Fitting an antibody to a HIT domain-containing protein

This site on the HIT domain-containing protein from Asticcacaulis poses a problem of mixed chemistry. A short helix presents an arginine and a glutamate beside a proline and an alanine, and nearby loops add both polar and nonpolar groups. An antibody Fv must cover the nonpolar surface without leaving charges cut off from water or polar partners. All structures and outcomes here come from a predictive model, and real binding may differ.

Target sequence: MSDFIVDPRIEASSIRLGDLRLCELRLQNDARFPWLVLLPKRAGLIELTDVLSEDDAALWADIRAAEKLARLAAAHLGFPVTKINIANLGNIVAQLHIHIIARNDRDPAWPGPVWGFGQAEPFAPERIDALVQTLKTNF

Starting Fv: VH: QVQLQESGPGLVKPSQTLSLTCSFSGFSSSLYSVVIGWIRQPSGKGLEWLAHIIFYGKSYYNPSLKSRLTISKDTSKNQVSLKITSVTAADTAVYFCAHAGPEYLNFDYWGQGTLVTVSS VL: DIQMTQSTSSLSASVGDRVTITCRASQSIRNFLNWYQQKPGKAVKLLIYYTNKLQSGVPSRFSGSGSGTDYTLTISSLQQEDFATYFCQQTNSIPYTFGQGTKLEIK

Computed backbone of the complex, before any changes:
Amino acid sequence: MSDFIVDPRIEASSIRLGDLRLCELRLQNDARFPWLVLLPKRAGLIELTDVLSEDDAALWADIRAAEKLARLAAAHLGFPVTKINIANLGNIVAQLHIHIIARNDRDPAWPGPVWGFGQAEPFAPERIDALVQTLKTNF
Amino acid sequence: QVQLQESGPGLVKPSQTLSLTCSFSGFSSSLYSVVIGWIRQPSGKGLEWLAHIIFYGKSYYNPSLKSRLTISKDTSKNQVSLKITSVTAADTAVYFCAHAGPEYLNFDYWGQGTLVTVSS
Amino acid sequence: DIQMTQSTSSLSASVGDRVTITCRASQSIRNFLNWYQQKPGKAVKLLIYYTNKLQSGVPSRFSGSGSGTDYTLTISSLQQEDFATYFCQQTNSIPYTFGQGTKLEIK
Repeated sequence: MSDFIVDPRIEASSIRLGDLRLCELRLQNDARFPWLVLLPKRAGLIELTDVLSEDDAALWADIRAAEKLARLAAAHLGFPVTKINIANLGNIVAQLHIHIIARNDRDPAWPGPVWGFGQAEPFAPERIDALVQTLKTNF
Repeated sequence: QVQLQESGPGLVKPSQTLSLTCSFSGFSSSLYSVVIGWIRQPSGKGLEWLAHIIFYGKSYYNPSLKSRLTISKDTSKNQVSLKITSVTAADTAVYFCAHAGPEYLNFDYWGQGTLVTVSS
Repeated sequence: DIQMTQSTSSLSASVGDRVTITCRASQSIRNFLNWYQQKPGKAVKLLIYYTNKLQSGVPSRFSGSGSGTDYTLTISSLQQEDFATYFCQQTNSIPYTFGQGTKLEIK
């Protein structure tokens, strides 16, 4: 049985928050958007549809939990929420990961997607610590 | 302006442990995404990636050398260190530290390198 | 491990020439391919990352292309300062392997 290992590029670009039912939850290190990432903790998953049917309920519960946490992150950051974007891409990092992103009609990429838009703005150290602590205490 | 500089012993005897330090500065944002790697080059030969560390995260090693390598950090000094145990003449090389961008693991800033010779 | 092969170890060219350096991977690397320039006594310099993205400060005469297993670095009009050794590197999977280098020499 191979172990679940997070891709080095996801490790480098995000901060681990903890585990939900099926998924590891991470905060994308990009202060432009309240942006969470779910990784189902199963080895070898590439496509969203590679998730086995017995894991579907846990996956959807985690998606719902991640949306609530993305809205909490948005509130912490003073970011109004008009919409939540939920997507799986994988064109750069093939390992299955699901984005949960809070958006508003004044965010810098609106109405376009965040992928390929500008460059990530890593959080300032004092801001990242406060946000991570807030999210971890509200699992 | 990002800067990296290697320091090392110059000469190491076979079977001993080689210790290297990379000092870095010039990053204007959070260090959570800083990736520092070690690459070596034997004289007149190609480059070999050895290891990298996410400064506030995990370490990754070349599997062929993993049992002999340890990469570590000192957050108070903005330093990353590499140790190679049980060295042989095959470990004689110029050792570079380099920063990598997190999304593509592209080594965009390199130190000048430090020569280490393993000789009895 | 993914082997990276630069079939030409040394290449002679003149100022003004168009130069192409090739790099072949032993399996698909999904465009995670970087190009570096090395000169004696100088820090290694990143030129191109993710196949075709130009590093900041690198002249536009440098370009990259390729996909799957086959990648190229092109210098459209060679300048005196471009005589150096060029390495490709894959970062698709650990270990992040380099090609053996192509030395570009003045003719």

Numbering is sequential along each chain. Each variant is built on the best design so far, called the parent sequence, and compared with it.

The first variant is heavy-chain p.Tyr104His / light-chain p.Ile94Leu. The tyrosine, in CDR-H3, rests against target Ile92, while the isoleucine, in CDR-L3, only grazes target Pro8. The pair is predicted to bind much more weakly and is dropped. No reliable complex emerges. Histidine may cover Ile92 poorly, but the two effects cannot be separated.

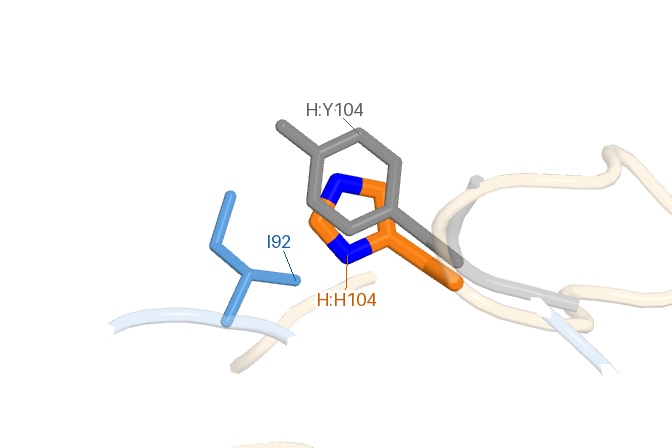
Heavy-chain p.Tyr104His is shown beside target Ile92, with the old side chain gray, the new one orange and the target blue. In every panel, a dashed line is a polar contact in that particular model; the discussion ignores those that don't recur across predictions.

Heavy-chain p.Lys58Leu replaces a CDR-H2 lysine that lies against target Glu11 and forms a salt bridge with it. This is computed to be strongly unfavorable, and the new contacts are uncertain. A carboxylate probably prefers a polar neighbor to a purely hydrocarbon one.

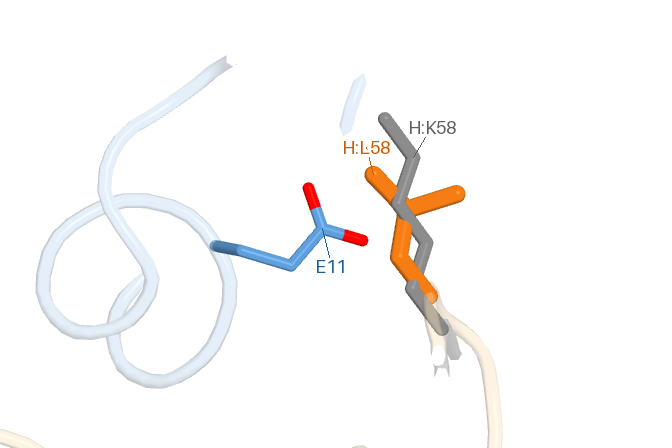
Heavy-chain p.Lys58Leu is shown with target Glu11.

In heavy-chain p.Tyr32Met / p.Ile54His, the original CDR-H1 tyrosine touches target Ile15 and Ile128 and hydrogen-bonds to Asp129, while the CDR-H2 isoleucine covers target Glu11 and Ala12. The variant is expected to be a weaker binder. Its placement is unclear, and either the lost ring or the added polarity could be responsible.

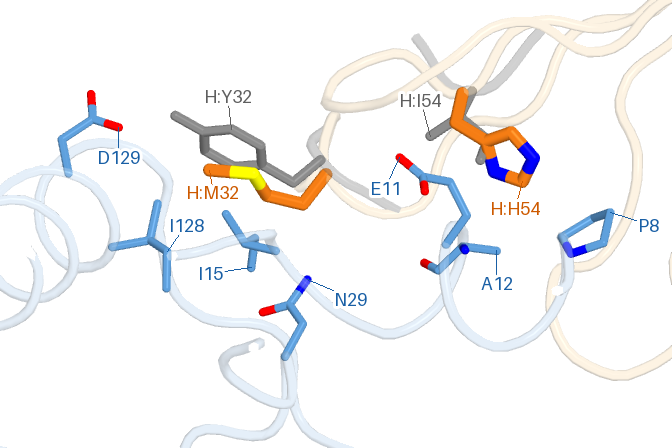
Heavy-chain p.Tyr32Met / p.Ile54His appears with target Glu11, Ala12, Ile15, Ile128 and Asp129.

Heavy-chain p.Pro102Arg alters the CDR-H3 proline that sits on target Ala12 and Ser13. The substitution is predicted to be highly deleterious. No dependable binding mode is found; a long, charged side chain may not fit where a compact ring meets the helix.

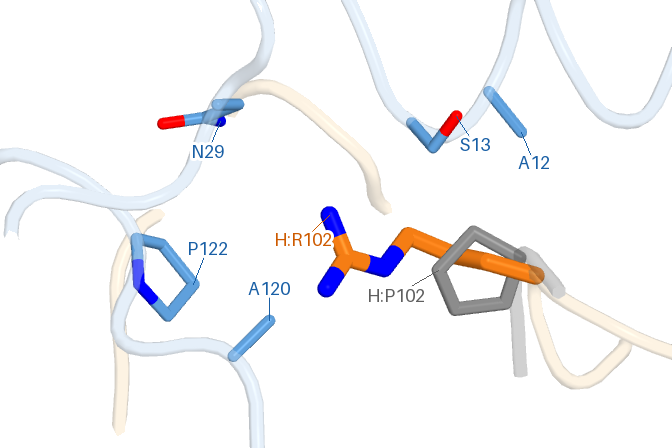
Heavy-chain p.Pro102Arg is drawn with target Ala12, Ser13, Asn29 and Pro122.

With heavy-chain p.Tyr60Ile, CDR-H2 exchanges an aromatic ring that leans on target Pro8. Much weaker binding is predicted, with no trustworthy geometry. Aromatic faces pair well with proline rings, a fit that branched isoleucine probably cannot reproduce.

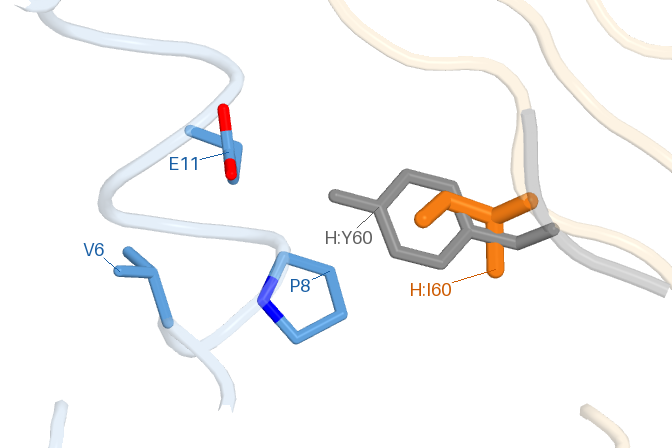
Heavy-chain p.Tyr60Ile is shown with target Val6, Pro8 and Glu11.

Heavy-chain p.Pro102His returns to the proline over target Ala12 and Ser13. It is predicted to be severely damaging, and the complex is unresolved. That two such different replacements fare alike suggests that proline's small size or its restraint of the loop matters.

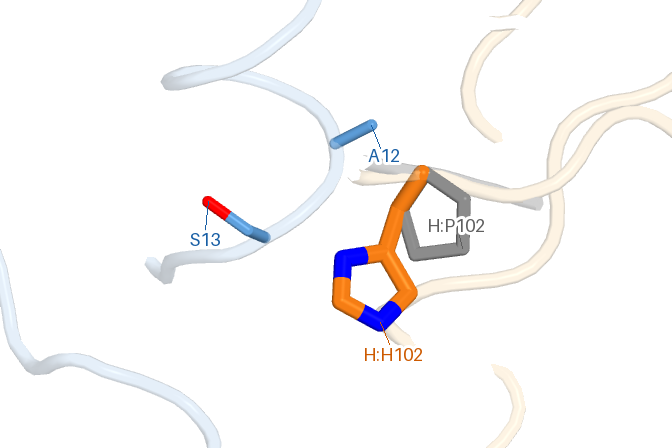
Heavy-chain p.Pro102His appears beside target Ala12 and Ser13.

Light-chain p.Arg30Gly / p.Phe32Tyr changes CDR-L1. The arginine hydrogen-bonds to the backbone of target Ile92 but lies near the like charge of target Arg9, and the phenylalanine contacts both residues. The combination is computed to be very unfavorable. No contacts can be assigned, but any relief of repulsion may be outweighed by a lost hydrogen bond, a looser loop or the added hydroxyl.

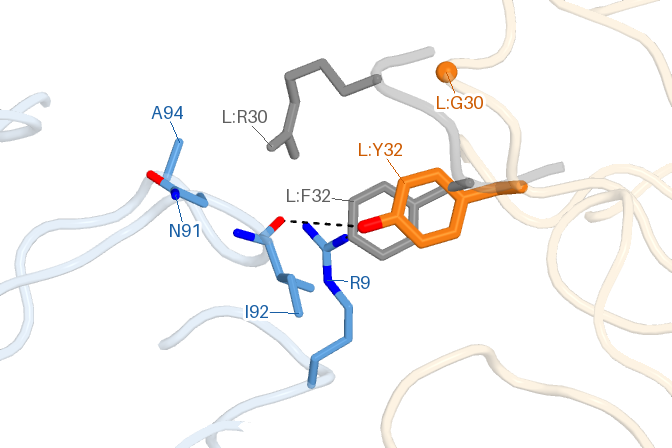
Light-chain p.Arg30Gly / p.Phe32Tyr is shown with target Arg9, Asn91, Ile92 and Ala94.

Light-chain p.Tyr50Asn / p.Ile94Tyr involves two glancing contacts: the CDR-L2 tyrosine brushes target Asn91 and Ile92, and the isoleucine brushes target Pro8. A far weaker binder is expected. The variant cannot be placed reliably, and such slight original contacts do not explain the loss.

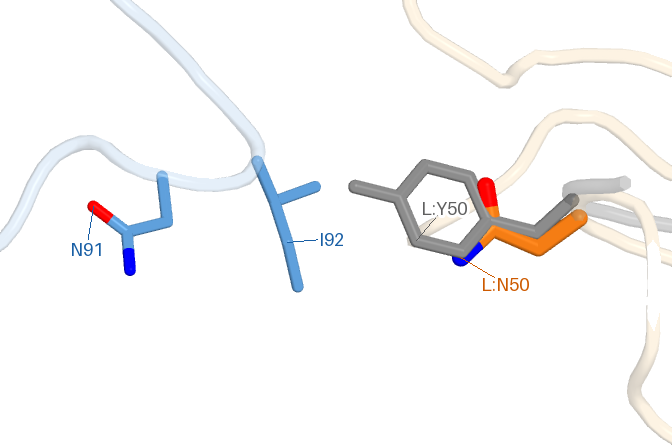
Light-chain p.Tyr50Asn is drawn with target Asn91 and Ile92.

Heavy-chain p.Ser29Phe / light-chain p.Arg30Leu replaces a CDR-H1 serine touching target Pro122 and the arginine bonded to the target Ile92 backbone. The result is predicted to be strongly deleterious, with no settled arrangement. Crowding by phenylalanine and leucine's lack of a side-chain donor are both plausible causes.

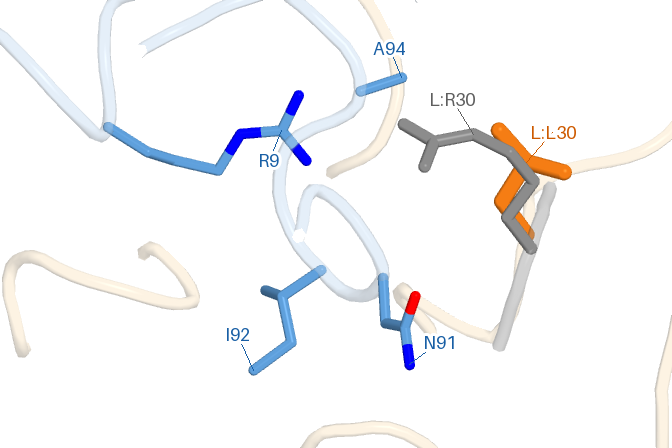
Light-chain p.Arg30Leu appears with target Arg9, Asn91, Ile92 and Ala94.

Heavy-chain p.Pro102Glu / light-chain p.Arg30Asp puts acids in place of the proline on target Ala12 and Ser13 and the arginine near target Arg9 and Ile92. This variant is predicted to bind far more weakly, so the starting Fv remains the parent sequence. Aspartate could in principle attract Arg9, but no credible structure shows this, and losing the proline may mask any benefit.

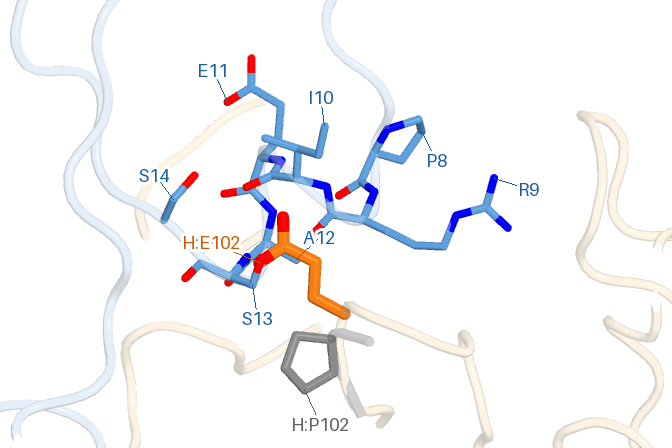
Heavy-chain p.Pro102Glu is overlaid on the parent's pose beside target Pro8 through Ser14.

Heavy-chain p.Ile54Val removes one carbon from the side chain covering target Glu11 and Ala12. It is predicted to bind much more tightly and becomes the parent sequence. Valine keeps both contacts. Nearby, heavy-chain Tyr60 gains a hydrogen bond to the target Val6 backbone, and heavy-chain Lys58 trades its salt bridge for a backbone hydrogen bond with Glu11. The smaller nonpolar residue may let CDR-H2 settle more comfortably against the helix.

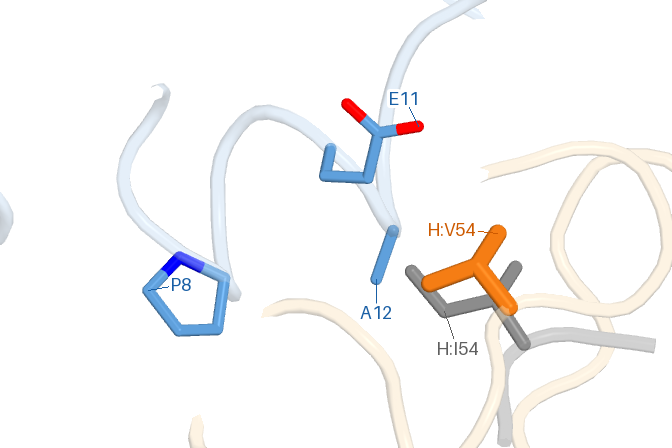
Heavy-chain p.Ile54Val is shown with target Pro8, Glu11 and Ala12.

Heavy-chain p.Ser33Tyr replaces a CDR-H1 serine that hydrogen-bonds to target Asn29 and to the backbone of target Ala12. The change is computed to be unfavorable. Tyrosine rests against Asn29 but makes neither bond, perhaps because it is too large to sit where serine does.

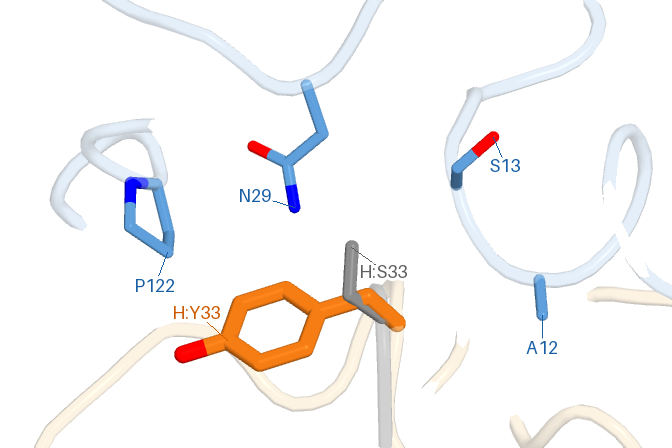
Heavy-chain p.Ser33Tyr is drawn with target Ala12, Ser13, Asn29 and Pro122.

Heavy-chain p.Ser33Gln exchanges the same hydrogen-bonding serine for a flexible amide. This variant is expected to be a weaker binder. Glutamine loses both bonds and lies against target Pro122 instead, suggesting that polarity cannot make up for excess length. The serine stays.

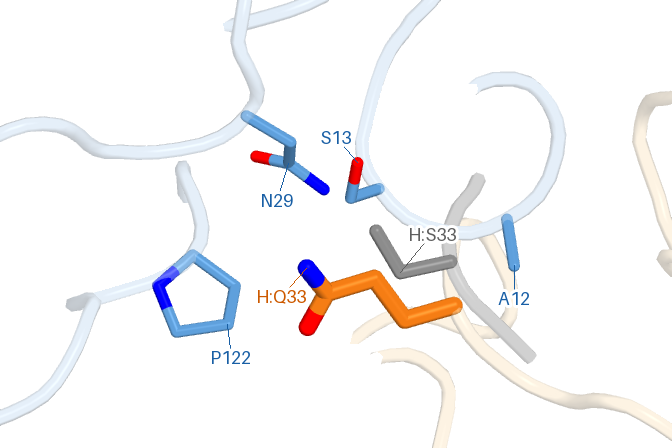
Heavy-chain p.Ser33Gln appears with target Ala12, Ser13, Asn29 and Pro122.

Light-chain p.Tyr96Ile changes a CDR-L3 tyrosine in marginal contact with target Pro8. It is predicted to be very damaging, and the binding geometry becomes uncertain. That contact hardly accounts for the result; the ring might instead support neighboring antibody loops.

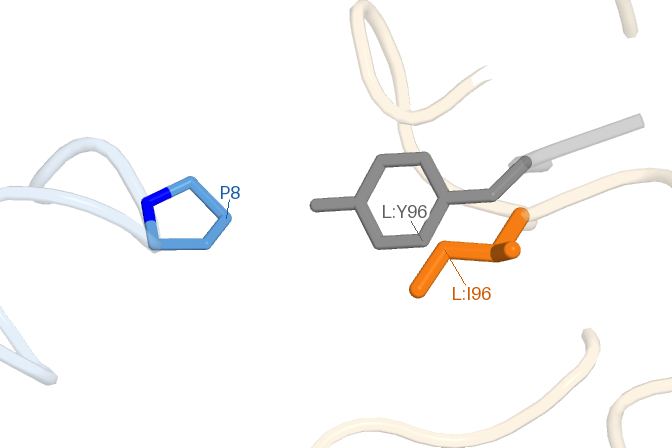
Light-chain p.Tyr96Ile is shown beside target Pro8.

Heavy-chain p.Tyr56His / p.Gly101Ala alters residues in CDR-H2 and CDR-H3, neither of which touches the target consistently. The pair is predicted to be beneficial and is carried forward. His56 contacts target Glu11 and Ile15 and hydrogen-bonds to the Glu11 side chain and the backbones of Glu11 and Ser14, while Ala101 makes no lasting contact. Elsewhere, heavy-chain Phe55 meets target Ala12. Heavy-chain Tyr32 gives up target Ile15 and Asp129 for Pro125, and heavy-chain Ser33 loses its bond to target Asn29 while reaching Pro122. The compact imidazole, able to donate and accept hydrogen bonds, offers a likely explanation, but alanine may also stiffen its loop, and neither substitution is tested alone.

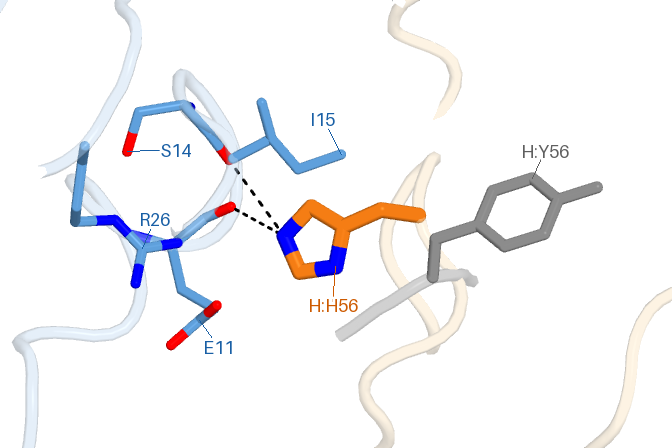
Heavy-chain p.Tyr56His is drawn with target Glu11, Ser14, Ile15 and Arg26.

The best design overall carries heavy-chain p.Ile54Val / p.Tyr56His / p.Gly101Ala and an unchanged light chain. Its interface is modelled with confidence, and it is predicted to bind far more tightly than the starting Fv.

Final Fv: VH: QVQLQESGPGLVKPSQTLSLTCSFSGFSSSLYSVVIGWIRQPSGKGLEWLAHIVFHGKSYYNPSLKSRLTISKDTSKNQVSLKITSVTAADTAVYFCAHAAPEYLNFDYWGQGTLVTVSS VL: DIQMTQSTSSLSASVGDRVTITCRASQSIRNFLNWYQQKPGKAVKLLIYYTNKLQSGVPSRFSGSGSGTDYTLTISSLQQEDFATYFCQQTNSIPYTFGQGTKLEIK

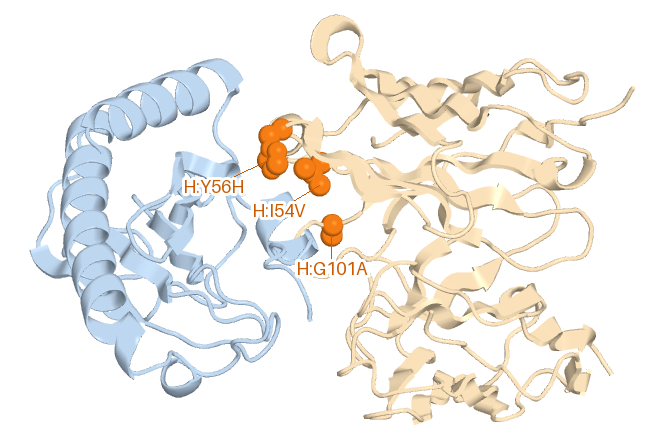
The whole final complex is shown with the target pale blue, the antibody pale orange and the substituted side chains as orange spheres.

The predictions favor a binder that fits closely around the target helix from Pro8 to Ser13. On the heavy chain, this means compact nonpolar Val54 and Pro102 over target Ala12, aromatic Tyr60 on target Pro8, and a small residue such as serine at position 33. Target Glu11 is best served by polar neighbors: heavy-chain Lys58, whose salt bridge appears dispensable, and heavy-chain His56, favored together with Ala101. Heavy-chain Tyr104 and Leu105 and light-chain Phe32 cover the patch around target Arg9 and Ile92, while heavy-chain Phe55 and Tyr32 extend aromatic contact toward target Asn29 and Pro125. The predictions argue against long or charged replacements for the proline, larger residues at the serine, leucine in place of the lysine, and exchanging tyrosine for isoleucine at heavy-chain position 60 or light-chain position 96, even though the latter scarcely meets the target.